The target is a 4Fe-4S ferredoxin from Bacillota.

Target sequence: MVGHSELKDRSEATTSTADQDQRFSVERWATARGSWTLFPELCKGCGLCIERCPVDVIKWSPELGAYGTNRVTVKAEGCITCKICAYYCPDAAISVTVR

Starting minibinder sequence: PLFEIRLFEILRYGAEYSESELRSMIEQVGDRDMWRIISEHNLRKAKKMAKDPKTAKEGERMILGAKAALKILNQ

Backbone model:
């Protein structure tokens, strides 16, 4: 089950849009210990987060990013919310929250 | 970031530390469930690396490091 634009917070991405004239989308996945969030319009497809993930749960999405470049996605059920990917993202496209 | 530093120290050199040193390193940051998940994942990854001649030596080292961490975590 893939849900880049579909709301499903326990095992799939929850997509929320800013209300009114939203200009940016947010894709958020619930993880065992918090959440993993992508801002797809900021992701330039550099792949650093894929390289740095210690549990290898970040992958290339089958969908292209906002500018026709590659973008990433996550297998959230394996994510440990260590924040390494957010630390290395040069475009601040990833936010990781621990509950 | 201290977690990332400890992660790479354990995965690459874990077999070179005593059990008390490893326990201290693991307890400084993160929790046991997080470390178990990482160690089990990287043990599987290291076993695949050990079968590839290009990465075999690194894979063998990582097997030893991951097993050393798991020994502490399963106590």
């Amino acid at each position: 089950m893939v849900g880049h634009s579909e709301l499903k917070d326990r095992s799939e991405a929850t997509t929320s849009t800013a209300d009114q004239d939203q200009r940016f989308s947010v894709e958020r996945w619930a993880t065992a210990r918090g959440s993993w969030t992508l801002f797809p319009e900021l992701c330039k497809g550099c792949g650093l987060c894929i390289e740095r993930c210690p549990v290898d749960v970040i992958k290339w999405s089958p969908e292209l990013g906002a500018y026709g470049t590659n973008r990433v996605t996550v297998k959230a059920e394996g994510c440990i919310t260590c924040k390494i990917c957010a630390y290395y993202c040069p475009d601040a496209a990833i936010s990781v929250t621990v509950r | 970031p201290l977690f990332e530093i400890r992660l790479f120290e354990i995965l690459r050199y874990g077999a070179e530390y005593s059990e008390s040193e490893l326990r201290s390193m693991i307890e400084q940051v993160g929790d046991r469930d997080m470390w178990r998940i990482i160690s089990e994942h990287n043990l599987r990854k290291a076993k695949k690396m050990a079968k590839d001649p290009k990465t075999a030596k690194e894979g063998e080292r990582m097997i030893l490091g991951a097993k050393a961490a798991l020994k502490i975590l399963n106590q």

All structures and binding outcomes described here are computed predictions, not measurements.

## Variant 1: L7→E/M34→L/K45→R

In silico, the binder substitutions L7→E/M34→L/K45→R should lower affinity for the target. In the starting design, which remains the incumbent, L7 rests on target P54, M34 rests on target I80, and K45 forms a salt bridge with target D56. The variant cannot be placed reliably on the target. A carboxylate beside a nonpolar proline ring is a plausible cost, but the three effects cannot be separated.

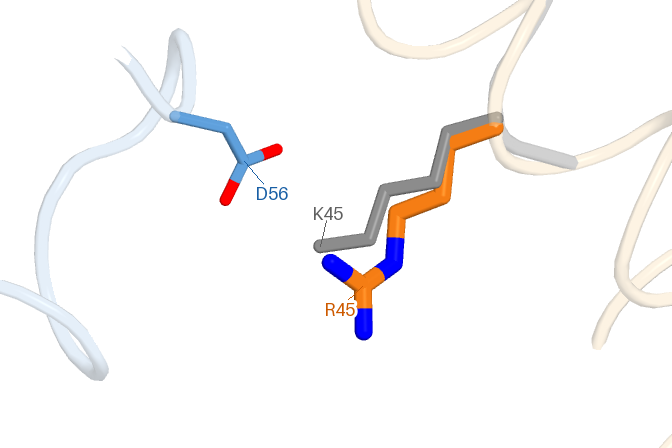
K45→R near target D56, overlaid on the earlier pose, with the old side chain gray, the new one orange and the target residue blue. Dashes in these pictures mark polar contacts in a single prediction; some don't hold up in repeat predictions, and the text doesn't count them.

## Variant 2: K45→Q

In this binder, K45→Q is predicted to reduce binding. Glutamine can form hydrogen bonds but lacks the charge that pairs lysine with target D56, and no dependable binding geometry emerges. This single substitution suggests that the salt bridge matters.

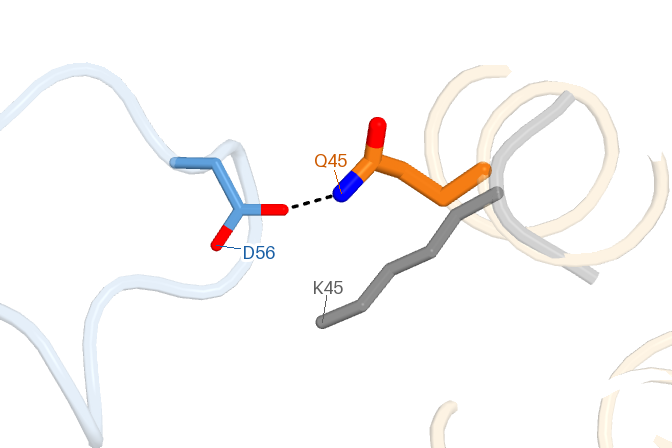
K45→Q beside target D56.

## Variant 3: D31→W/I38→M/H41→K

With D31→W/I38→M/H41→K, modelled binding comes out weaker than for the incumbent. Beforehand, binder D31 pairs with target R33, I38 lies against target I80, and H41 contacts target V55 and D56, hydrogen bonding to the latter. All three sites change at once and the resulting complex is uncertain, so no single substitution can be blamed.

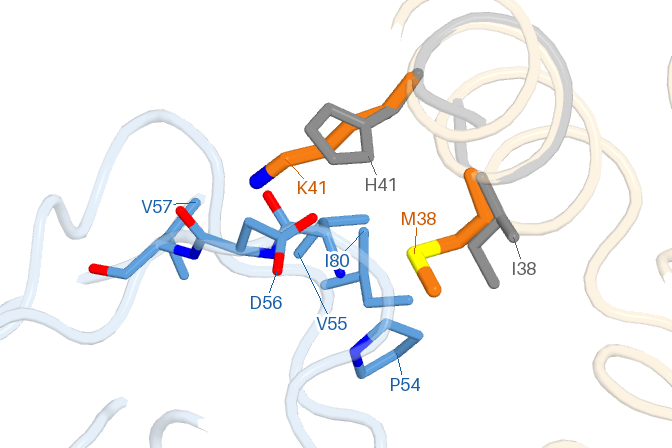
H41→K and I38→M overlaid on the earlier pose, with target P54, V55, D56, V57 and I80.

## Variant 4: D31→G

In silico, D31→G should leave affinity about the same. Glycine gives up the salt bridge to target R33 and makes no lasting contact of its own, so that charge pair appears dispensable. The incumbent keeps D31.

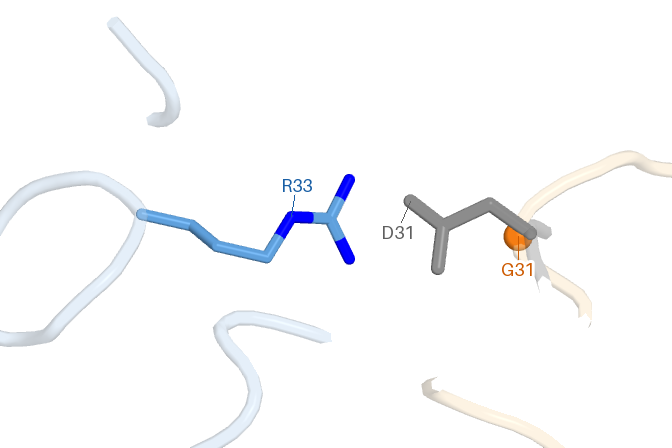
D31→G beside target R33.

## Variant 5: D31→E

In this binder, D31→E is expected to reduce binding. Glutamate retains the charge that attracts target R33, yet the variant finds no convincing orientation. Since glycine is tolerated, the difficulty may lie in fitting a longer side chain into this binder loop.

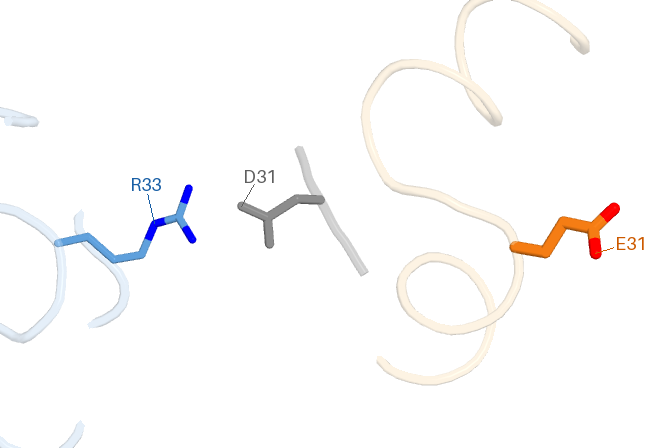
D31→E overlaid on the earlier pose, near target R33.

## Variant 6: D31→Q

With D31→Q, computed binding is weaker than for the incumbent. Neutral glutamine cannot form the salt bridge to target R33, and the complex is poorly defined. Across the substitutions at binder position 31, shape seems more important than charge: aspartate and glycine both suit turn conformations that longer residues adopt less readily.

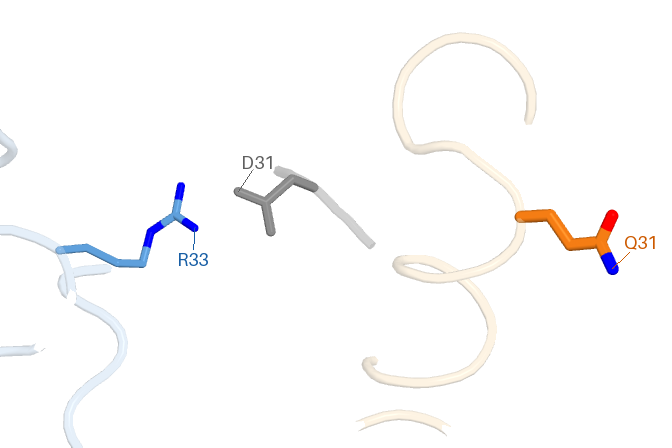
D31→Q overlaid on the earlier pose, near target R33.

## Variant 7: I37→W

In silico, I37→W should not appreciably alter affinity. The isoleucine, in helix 3, sits against target I80, whereas tryptophan only grazes it and the binder shifts. Binder I5 gains contact with target Y87 and Y88, and binder F8 with target R52. Meanwhile binder F3 leaves target C82 and I84, and binder E4 also leaves I84. These changes may offset one another, and the substitution is not kept.

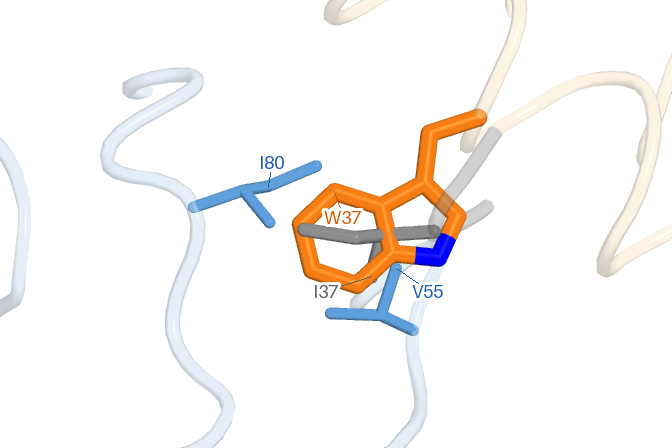
I37→W beside target V55 and I80.

## Variant 8: E4→F

In this binder, E4→F is predicted to boost binding. The glutamate, in helix 1, contacts target I84 and Y88 and hydrogen bonds to Y88. Phenylalanine instead lies against target I84 and Y87, a largely nonpolar surface that probably suits a ring better than a charge. Binder I38 also gains target P54, although binder F3 loses target C82 and I84. This variant becomes the incumbent.

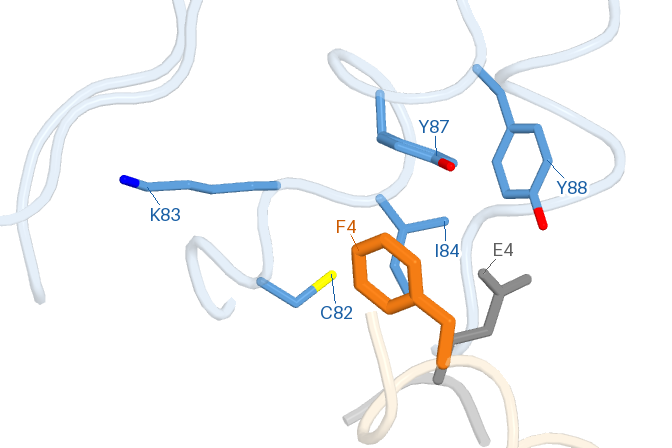
E4→F among target C82, K83, I84, Y87 and Y88.

## Variant 9: F8→M

With F8→M, predicted binding comes out stronger than for the incumbent. The phenylalanine, in helix 1, only brushes target R52 and Y88, while methionine settles on target P54 as the binder repositions. Binder R12 now hydrogen bonds to the backbone of target E51 and C53 and forms a salt bridge with target D56.

The move separates binder F4, L7 and I37 from target Y87, P54 and I80, respectively. The flexible methionine may help both by its own packing and by letting R12 reach the target loop. F8→M joins E4→F in the incumbent.

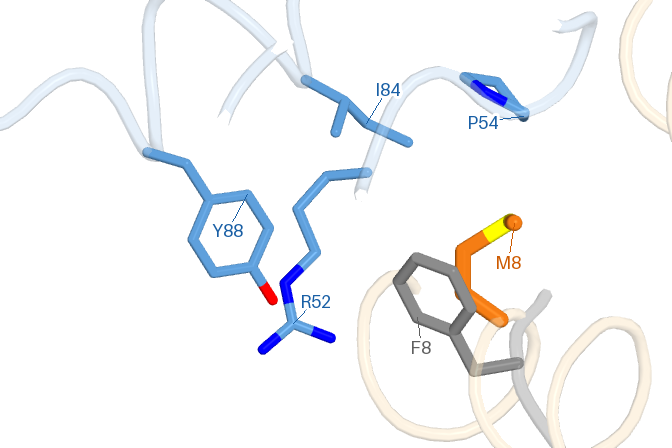
F8→M with target R52, P54, I84 and Y88.

## Variant 10: Q28→E

In silico, Q28→E should lower affinity for the target. Neither residue at this helix 2 position keeps in contact with the target. Elsewhere, binder I37 regains target I80, while binder R12 and Y13 lose their hydrogen bonds to target E51. These indirect changes do not clearly explain the result.

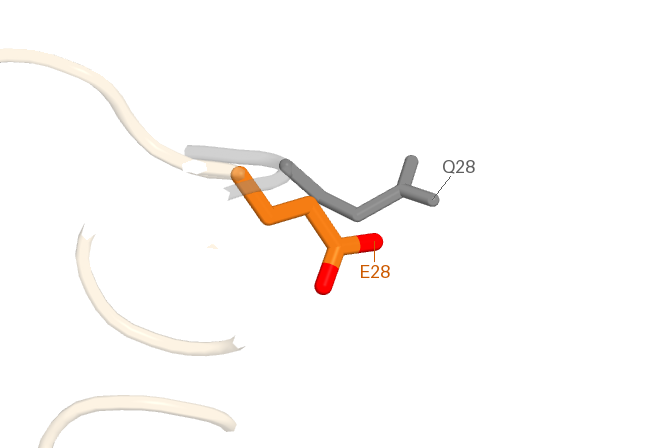
Q28→E, with no target residue close enough to draw.

## Variant 11: F4→H/I37→V/K45→H

In this binder, F4→H/I37→V/K45→H is predicted to reduce binding sharply. Where F4 packs against target I84, histidine only skims C82 and I84. Valine loses the faint contacts of I37 with target V55 and I80, and H45, shorter than lysine and mostly neutral, loses the salt bridge to target D56. Poorer packing and the missing charge pair could both contribute.

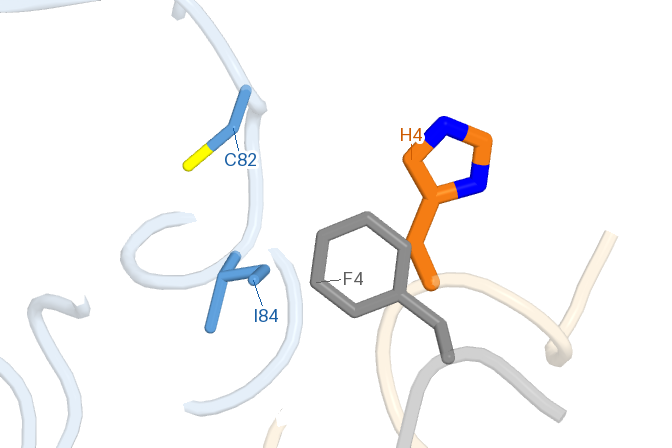
F4→H beside target C82 and I84.

## Variant 12: M8→V/R12→E/K45→R

With M8→V/R12→E/K45→R, modelled binding comes out far weaker than for the incumbent. The binder shifts, and its position 8 moves from target P54 to Y87. The bonds from binder R12 to target E51, C53 and D56 give way to an E12 salt bridge with target R52 and a hydrogen bond to target Y88. Binder R45 pairs with target E51 but presses against the like-charged target R52. The new pairs apparently cannot replace an arrangement with two salt bridges to target D56, though no substitution is isolated here.

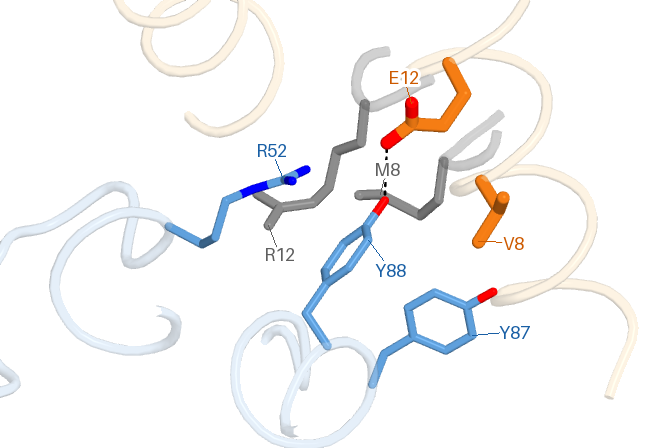
R12→E and M8→V with target R52, Y87 and Y88, the old binder overlaid on the new pose.

## Variant 13: R6→Y

In silico, R6→Y should greatly lower affinity. Binder R6, in helix 1, has no persistent target contact, and the variant yields no trustworthy complex. The contacts offer no explanation, although an effect on the binder's own fold is possible.

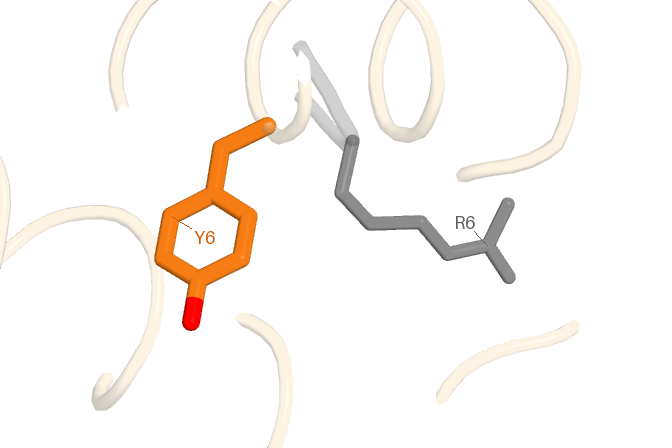
R6→Y overlaid on the earlier pose, with no target residue close enough to draw.

## Variant 14: E16→G

In this binder, E16→G is expected to reduce binding. This loop position makes no stable target contact before or after. Binder R12 gains packing against target P54, and binder Y13 loses its hydrogen bond to target E51. Glycine may loosen the loop after helix 1, but the contacts leave the cause open.

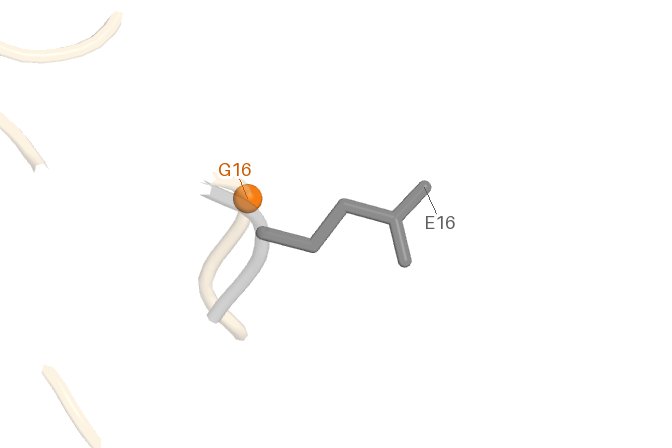
E16→G, with no target residue near enough to show.

## Variant 15: F4→L/I38→V/K45→R

With F4→L/I38→V/K45→R, computed binding is far weaker than for the incumbent. Beforehand, F4 contacts target I84, I38 spans target P54 and I80, and K45 pairs with target D56. The variant's placement is too uncertain to assign new contacts. Each substitution preserves broad chemical character, which suggests that size or shape matters at one or more of these sites.

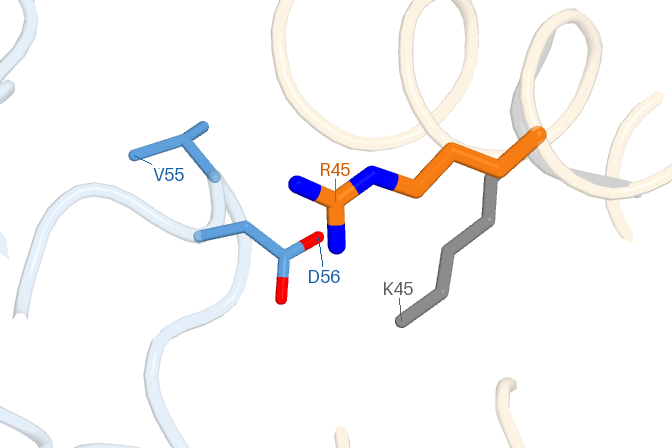
K45→R overlaid on the earlier pose, near target V55 and D56.

## Variant 16: R12→I

In silico, R12→I should lower affinity substantially. Arginine supplies hydrogen bonds to the backbone of target E51 and C53 and a salt bridge to target D56. The short, nonpolar isoleucine side chain can do neither, and no reliable complex results. This points to binder R12 as a polar anchor.

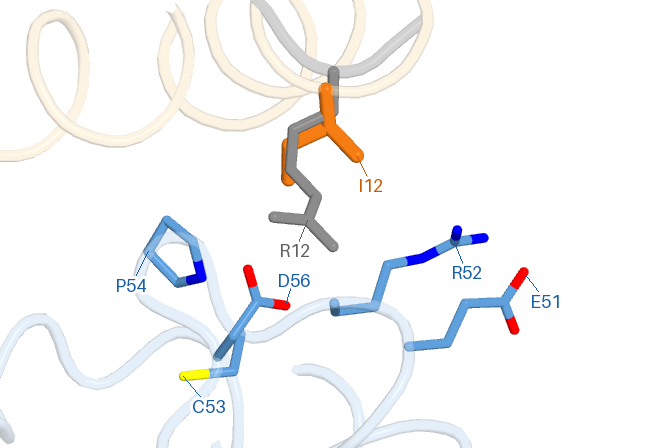
R12→I with target E51, R52, C53, P54 and D56.

## Variant 17: Y13→L

In this binder, Y13→L leaves predicted binding essentially unchanged. Leucine drops the hydrogen bond from this helix 1 position to target E51, while binder R12 gains packing against target P54. The tyrosine's hydrogen bond therefore seems to contribute little. The incumbent retains Y13.

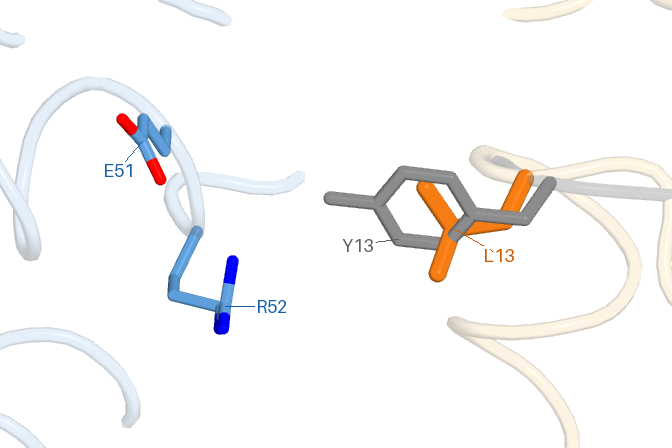
Y13→L beside target E51 and R52.

## Variant 18: F4→L/S39→V/G65→M

With F4→L/S39→V/G65→M, predicted binding comes out far stronger than for the incumbent. Leucine keeps the contact of F4 with target I84 and adds target C82. Binder I5 also reaches target I84, while binder R12 and Y13 lose their hydrogen bonds to target E51.

Binder positions 39, in helix 3, and 65, in helix 4, make no sustained target contact in either design, so their larger nonpolar side chains may act by stabilizing the fold. F4→L also occurs in the unfavorable variant 15, and no substitution can take the credit alone. All three are kept.

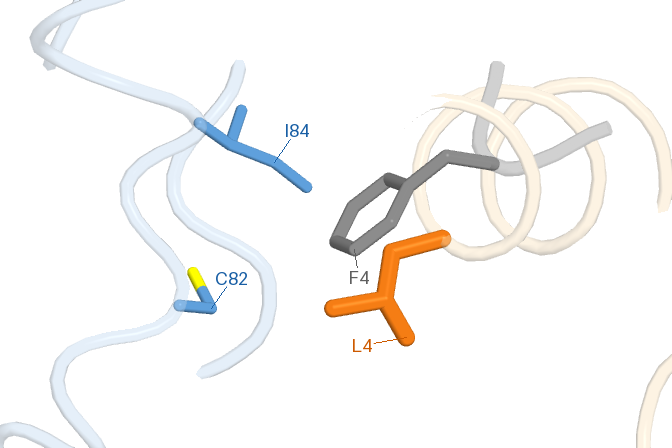
F4→L beside target C82 and I84.

## The resulting design

The best design carries E4→L/F8→M/S39→V/G65→M relative to the start. It is predicted to bind far more strongly, through a confidently modelled interface.

Final sequence: PLFLIRLMEILRYGAEYSESELRSMIEQVGDRDMWRIIVEHNLRKAKKMAKDPKTAKEGERMILMAKAALKILNQ

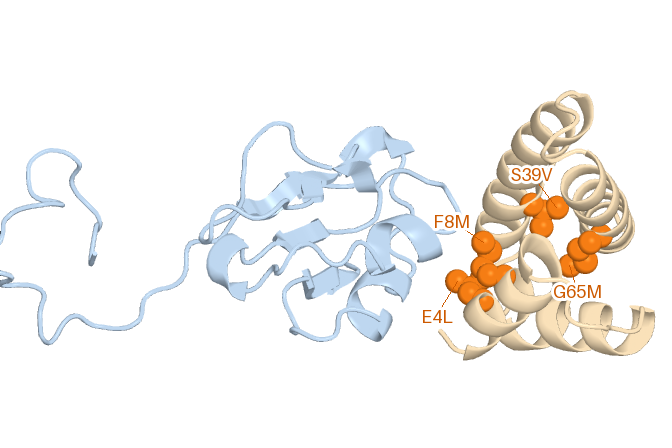
The final complex, with the target pale blue, the binder pale orange and side chains that differ from the start as orange spheres.

The predictions favor a binder whose helices 1 and 3 surround the target's C53–D56 loop with polar partners. Binder R12 and K45 both form salt bridges with target D56, and binder H41 hydrogen bonds to it while resting on target V55. The loop's backbone accepts hydrogen bonds from binder R12 and N42. Single substitutions most directly support arginine at 12 and lysine at 45.

The neighboring surface favors nonpolar side chains: binder L4 on target C82 and I84, binder I5 on target I84, Y87 and Y88, flexible binder M8 on target P54, and binder M34 and I38 on target I80. Binder V39 and M65 are favored as a set with L4.

The predictions argue against removing the positive charge at binder position 12 or 45, lengthening residue 31, or assuming that noncontacting binder residues such as R6, E16 and Q28 are free to change. Arginine at 45 appears only in variants with weaker predicted binding, though never alone. By contrast, the polar contacts to target R33 and E51 appear expendable.